# A minibinder against a DUF3168 domain-containing protein

The binder covered a surface of its target, a DUF3168 domain-containing protein, where a loop rich in phenylalanine, proline and isoleucine lay beside β-strands bearing aromatic and charged side chains. All structures and changes in binding were predicted computationally rather than measured.

Target sequence: MNLEQMLETGLKIPGIKSFFPIIPPCFTWYLVSAGAGLLGNGEETELAEQYQVDIWCVIRDEAVRLTEQARKVIMSERFNMVPTISYGYDTNGKLWRGTIMFYHVKEDN

Starting binder, 83 residues: MIKFYVGTREVEGDLSKEEQKKRMEKLKKKAKKVEDNEYEIEYEDFEEFLKENGAEEALKWIDKYAKKYGVKKEDVPIYWNLP

Here is the predicted structure of the unmutated complex.
Amino acid sequence: MNLEQMLETGLKIPGIKSFFPIIPPCFTWYLVSAGAGLLGNGEETELAEQYQVDIWCVIRDEAVRLTEQARKVIMSERFNMVPTISYGYDTNGKLWRGTIMFYHVKEDN
Amino acid sequence: MIKFYVGTREVEGDLSKEEQKKRMEKLKKKAKKVEDNEYEIEYEDFEEFLKENGAEEALKWIDKYAKKYGVKKEDVPIYWNLP
């Protein structure tokens, strides 16, 4: 799964990488954790990856629409679990944010 | 002068957290702190910083935003992540 490519294609907004300024509308993402399939040295049998996507907008309604669209894009891909979504206003950045959390299950072969 | 905000949301990328902090401290040394999370910097210094740190493409996005919303480049909201 290429999360950045999927979302850029589906949302038509840029993905912003670390140490690059956020200029809305855009999204950021990161791998929150790699799964419980890691049982020590060489014992991986399956991996589940947890991703967080933040969608940054000046306008609240745009954040909602883009976040709902991102949810659909994520759910259209195989092995993605149903995402959870939350919204907030980031007082530091003075931007609306839609946050998506989801698990992607990888097979160990 | 251009204003930027510093946030704490983690963002995927190629730089280690220590390298990101090091670069952020360099940026802050060129800037004037206005509030706890808000800084001002000369546009030319900001532009040079972006070029030095592999973020020059951001100048294109700043220009695009300014044209889309009819604002000056100095008035573009800029939010900078630091893990």

Each step mutated the baseline, meaning the best design so far, and only improvements were carried forward.

## The third helix and the target's phenylalanines

A55M, in the binder's third helix, was predicted to enhance affinity and entered the baseline. Alanine had touched only target Phe20, whereas methionine also reached Phe19, probably burying more of this hydrophobic loop.

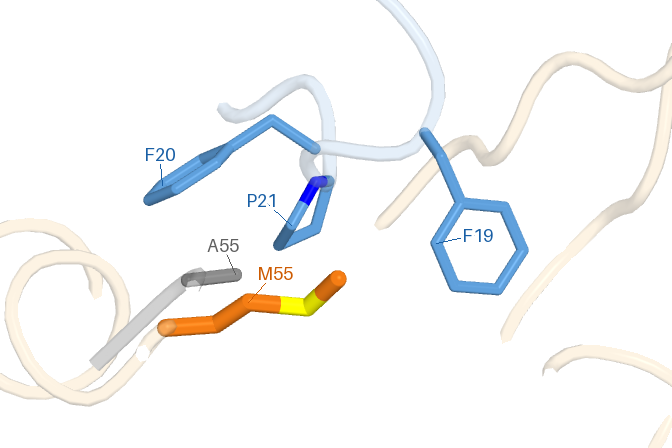
A55M beside target Phe19, Phe20 and Pro21, with the old side chain gray, the new one orange and target residues blue. These views use one predicted model apiece and draw its polar contacts as dashes; a bond that most other predictions lack is treated as absent in the text.

M55I yielded a binder expected to grip about as firmly as the baseline. Isoleucine met the same two rings, suggesting that a branched hydrophobic side chain could serve equally well.

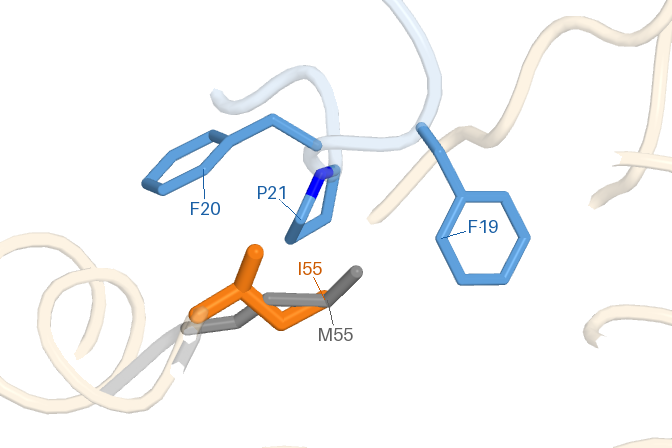
M55I beside target Phe19, Phe20 and Pro21.

M55L was neutral for predicted binding, so Met55 stayed. Leucine also spanned both target phenylalanines, and this reach appeared to matter more than exact shape.

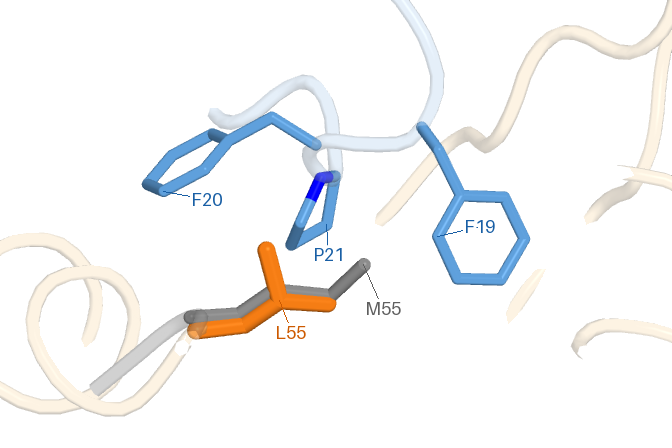
M55L with target Phe19, Phe20 and Pro21.

## Around target Asn92 and Thr28

E38Q, in the binder's third strand, reduced predicted affinity. Glutamate had made no stable target contact, and the uncharged glutamine only grazed target Asn92. Binder Arg9 lost its hydrogen bond to target Thr99, so the effect may have been indirect.

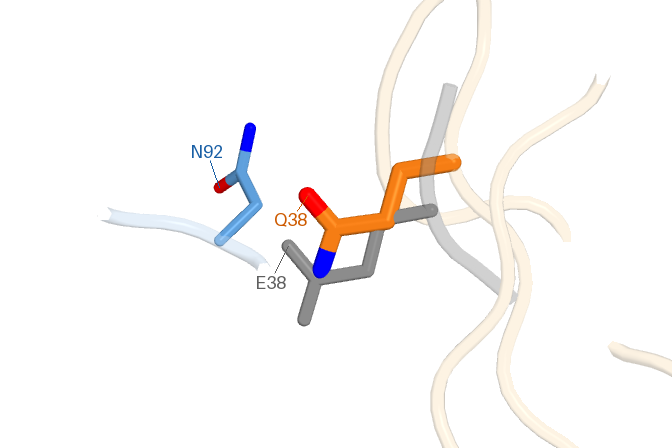
E38Q near target Asn92, with the old binder superimposed on the new pose.

V11L, in a binder loop, left the modelled grip about as firm as before. Like valine, leucine rested against target Lys17, Ser18 and Thr28, a site that apparently tolerated a slightly larger aliphatic group.

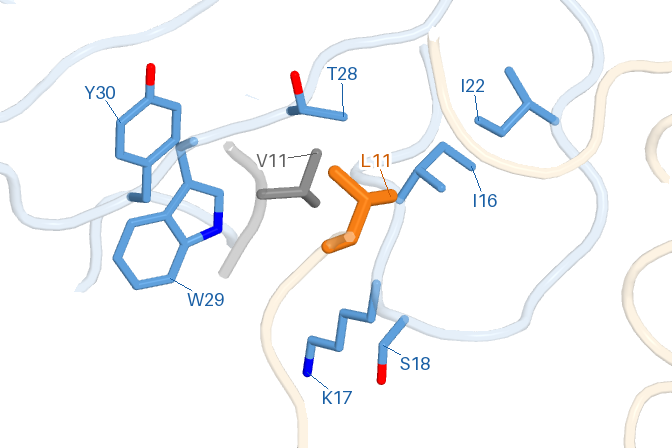
V11L among target residues including Lys17, Ser18 and Thr28.

N37K, in another binder loop, hindered predicted binding. Asparagine had hydrogen-bonded to target Asn92, whereas the longer, charged lysine found no lasting partner. Losing that short polar link plausibly contributed.

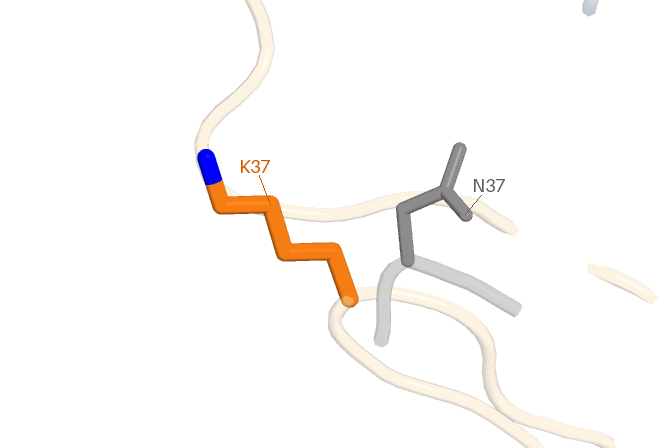
N37K, with the old binder superimposed on the new pose and no target residue near enough to draw.

## The helices along the hydrophobic loop

Q20Y, in the binder's first helix, was computed to be affinity-neutral. Tyrosine lay against target Phe19 as glutamine had, and its ring gained no new partner.

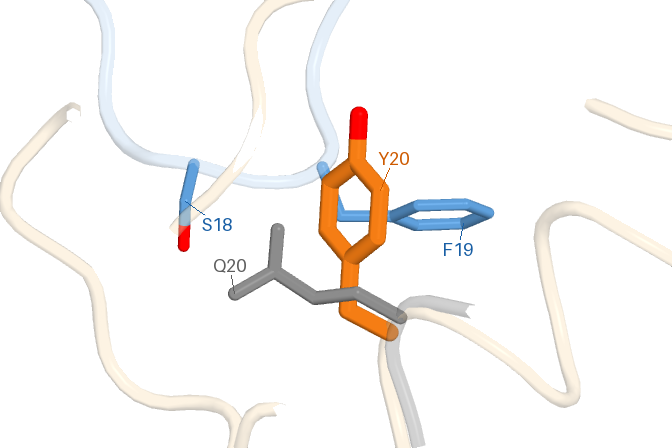
Q20Y beside target Ser18 and Phe19.

W61F gave a binder predicted to grip more firmly, and joined A55M in the baseline. Tryptophan in the third helix had contacted target Pro14 and Ile23; phenylalanine kept both and also met Phe20. The smaller ring may have fitted this nonpolar patch better.

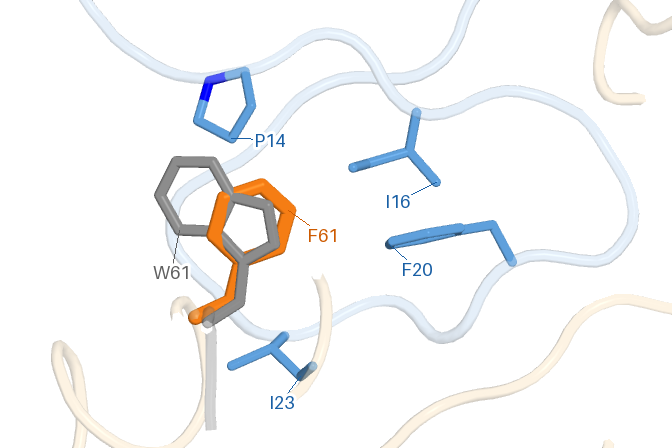
W61F among target Pro14, Ile16, Phe20 and Ile23.

Q20F greatly hindered predicted binding. The new ring retained glutamine's contact with target Phe19 and added Ser18, which did not explain the loss. Tyrosine had been tolerated, so a polar group might matter here, although that step used an earlier baseline.

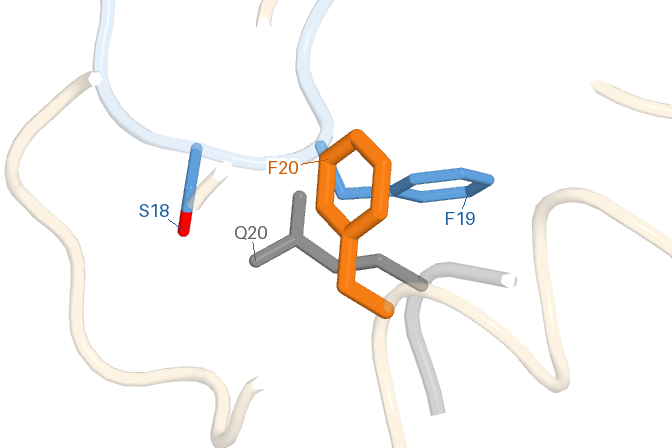
Q20F beside target Ser18 and Phe19.

## The binder loop at the target's strands

V11N sharply reduced predicted affinity. Valine had sat against target Lys17, Ser18 and Thr28, but asparagine lay against Tyr30 and Val32 in a shifted pose, and binder Arg9 lost its salt bridge to target Asp54. A nonpolar residue at position 11 seemed to help hold the loop in register.

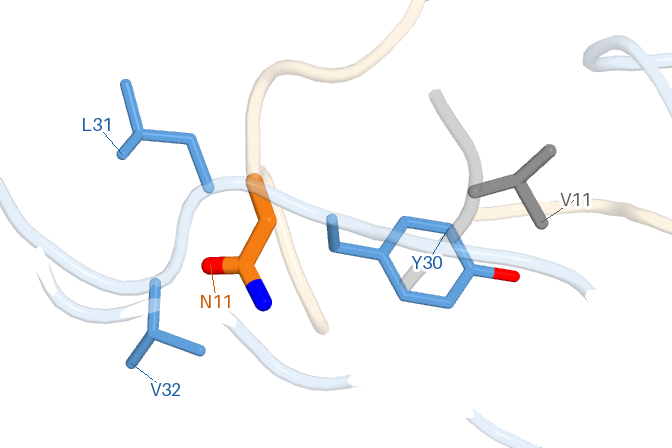
V11N near target Tyr30, Leu31 and Val32, with the old binder superimposed on the new pose.

## Packing around target Phe19 and Pro21

A58G yielded a binder expected to grip less firmly. Alanine had fitted against target Phe20 and Pro21, while glycine only brushed Phe20 and Ile23. Removing the methyl group probably loosened this packing and may have destabilized the third helix.

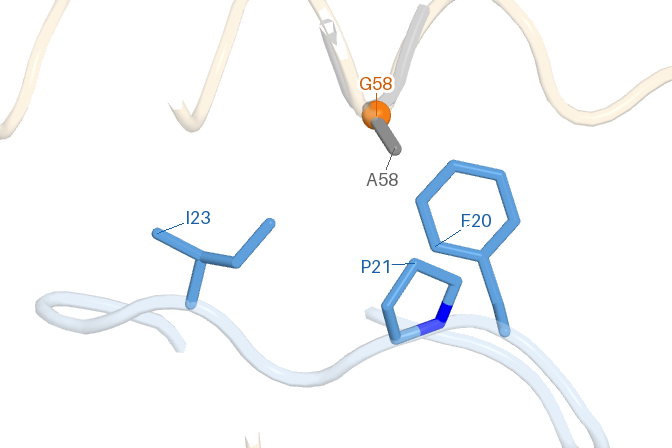
A58G beside target Phe20, Pro21 and Ile23.

W80F, in the binder's fourth strand, helped predicted binding and was carried forward. Both rings contacted target Phe19 and Pro21. Elsewhere, binder Phe61 gained target Ile16 and binder Leu15 lost target Phe19, so the smaller ring may have allowed a favorable repacking.

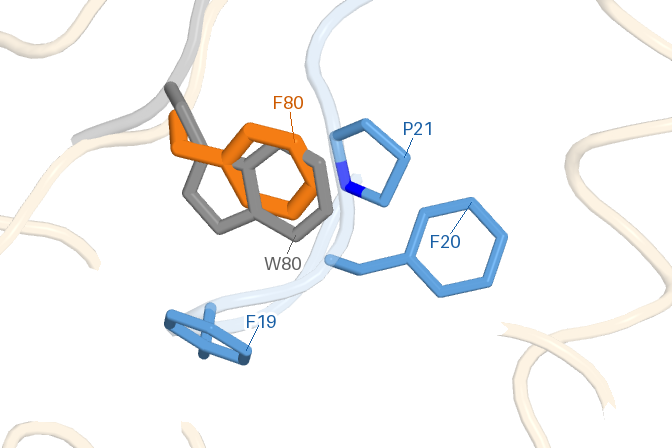
W80F with target Phe19, Phe20 and Pro21.

F49Q, in the second helix, lowered computed affinity. Phenylalanine had leaned on target Phe19, but glutamine made no persistent contact, presumably leaving that ring less well covered.

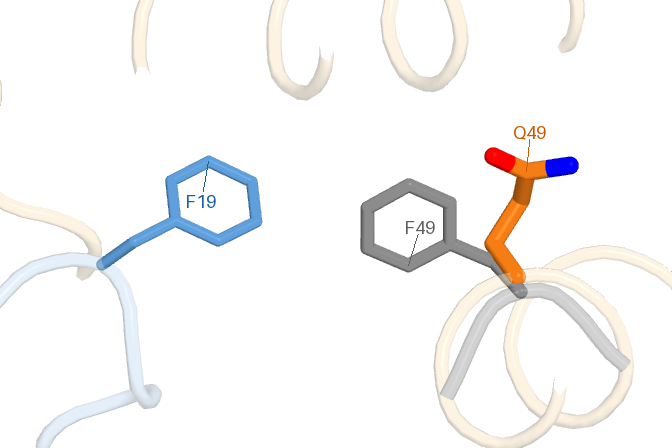
F49Q near target Phe19.

## The binder's first strand and adjoining loop

E10V gave a far weaker predicted grip than the baseline. Valine touched target Tyr30 just as glutamate had, so the local contact offered no explanation. More distant losses included the salt bridge from binder Lys68 to target Glu62.

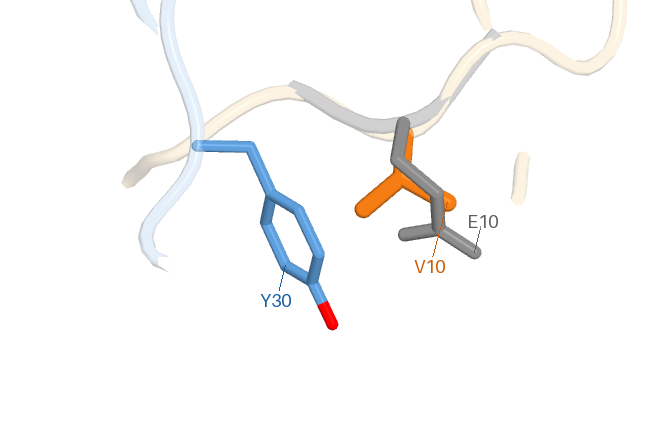
E10V beside target Tyr30.

V11S severely hindered modelled binding. Serine kept only target Thr28 of valine's partners, and new polar contacts elsewhere did not compensate. Together with the leucine and asparagine variants, this pointed to a need for nonpolar bulk.

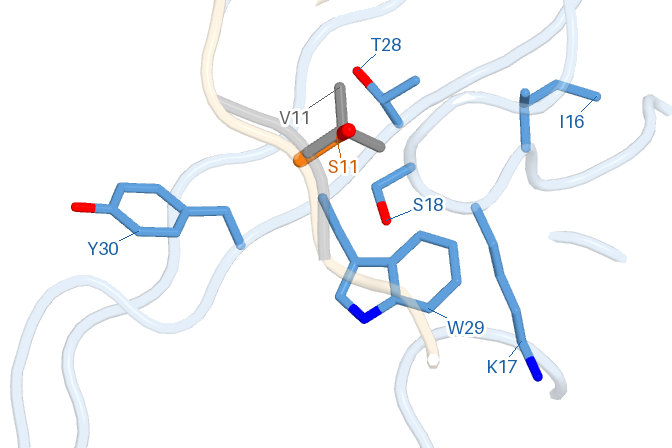
V11S among target residues including Lys17, Ser18 and Thr28.

V6S was predicted to reduce affinity greatly. Both residues merely skimmed target Asn92, leaving the result unexplained by direct contact. Valine favors β-strands and may have supported the binder's own fold.

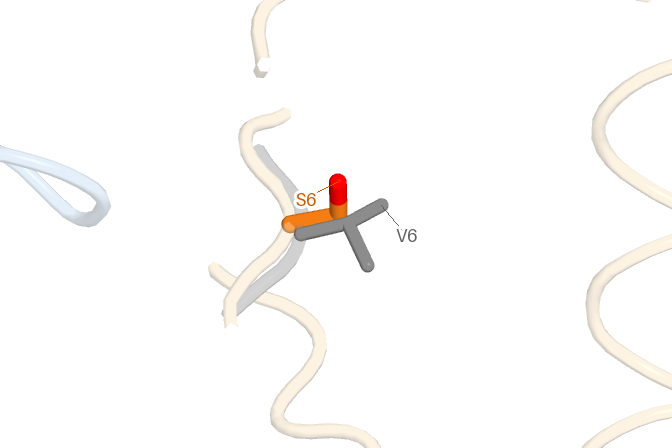
V6S, with no target residue near enough to draw.

## Around target Trp56 and Val58

Y69W, in the third helix, loosened the predicted grip. Tyrosine had touched target Val58 and hydrogen-bonded to Glu62, whereas tryptophan met Ile59 instead. The larger ring apparently could not make up for those interactions.

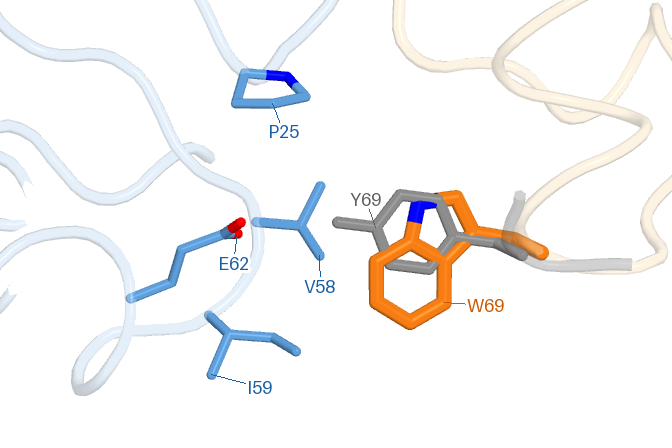
Y69W near target Pro25, Val58, Ile59 and Glu62.

N81L, in the fourth strand, greatly helped predicted binding and was retained. Asparagine had only grazed target Phe19 and Ile22; leucine settled against Ile22 and Trp56. Burying these hydrophobic groups probably outweighed the contacts that binder Lys68 and Tyr69 lost, including their polar links to target Glu62.

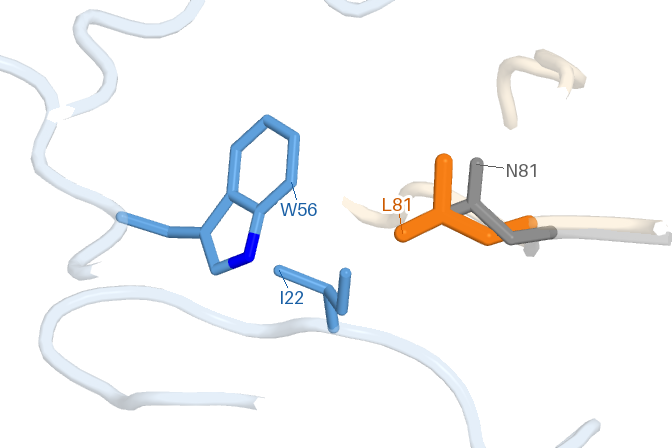
N81L beside target Ile22 and Trp56.

## The interface as a whole

The best design was A55M+W61F+W80F+N81L. It was predicted to bind far better than the starting design, and its interface was modelled with confidence.

Final sequence: MIKFYVGTREVEGDLSKEEQKKRMEKLKKKAKKVEDNEYEIEYEDFEEFLKENGMEEALKFIDKYAKKYGVKKEDVPIYFLLP

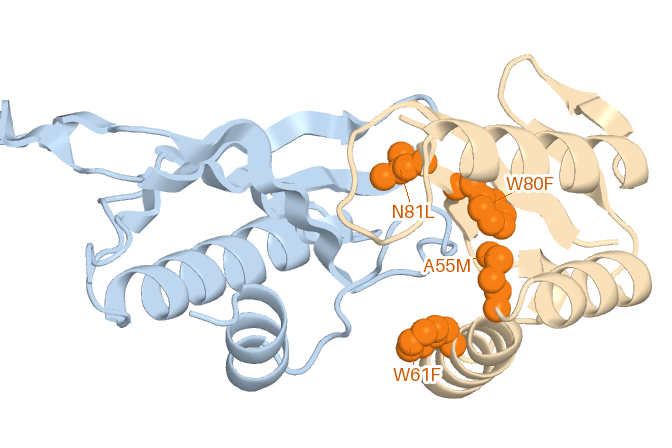
The final complex, with the target pale blue, the binder pale orange and the mutated side chains as orange spheres.

The predictions favored close hydrophobic coverage of the target loop from Phe19 to Ile23 and of nearby Trp56. On the binder, this meant methionine, leucine or isoleucine at 55, alanine rather than glycine at 58, leucine at 81, and phenylalanine at 49, 61 and 80. Larger was not always better, since phenylalanine outperformed tryptophan at both 61 and 80.

The favored design also kept a polar framework. Binder Glu12 paired its backbone with target Ser18 and Trp29, binder Tyr79 did so with target Ile22 while hydrogen-bonding to Asp90, and binder Arg9 formed a salt bridge with target Asp54, although no step tested these three positions. Elsewhere on the binder, the predictions favored valine or leucine at 11 and keeping Val6, Glu10, Asn37, Glu38 and Tyr69. They weighed most heavily against small polar residues at 6 and 11, valine at 10 and phenylalanine at 20.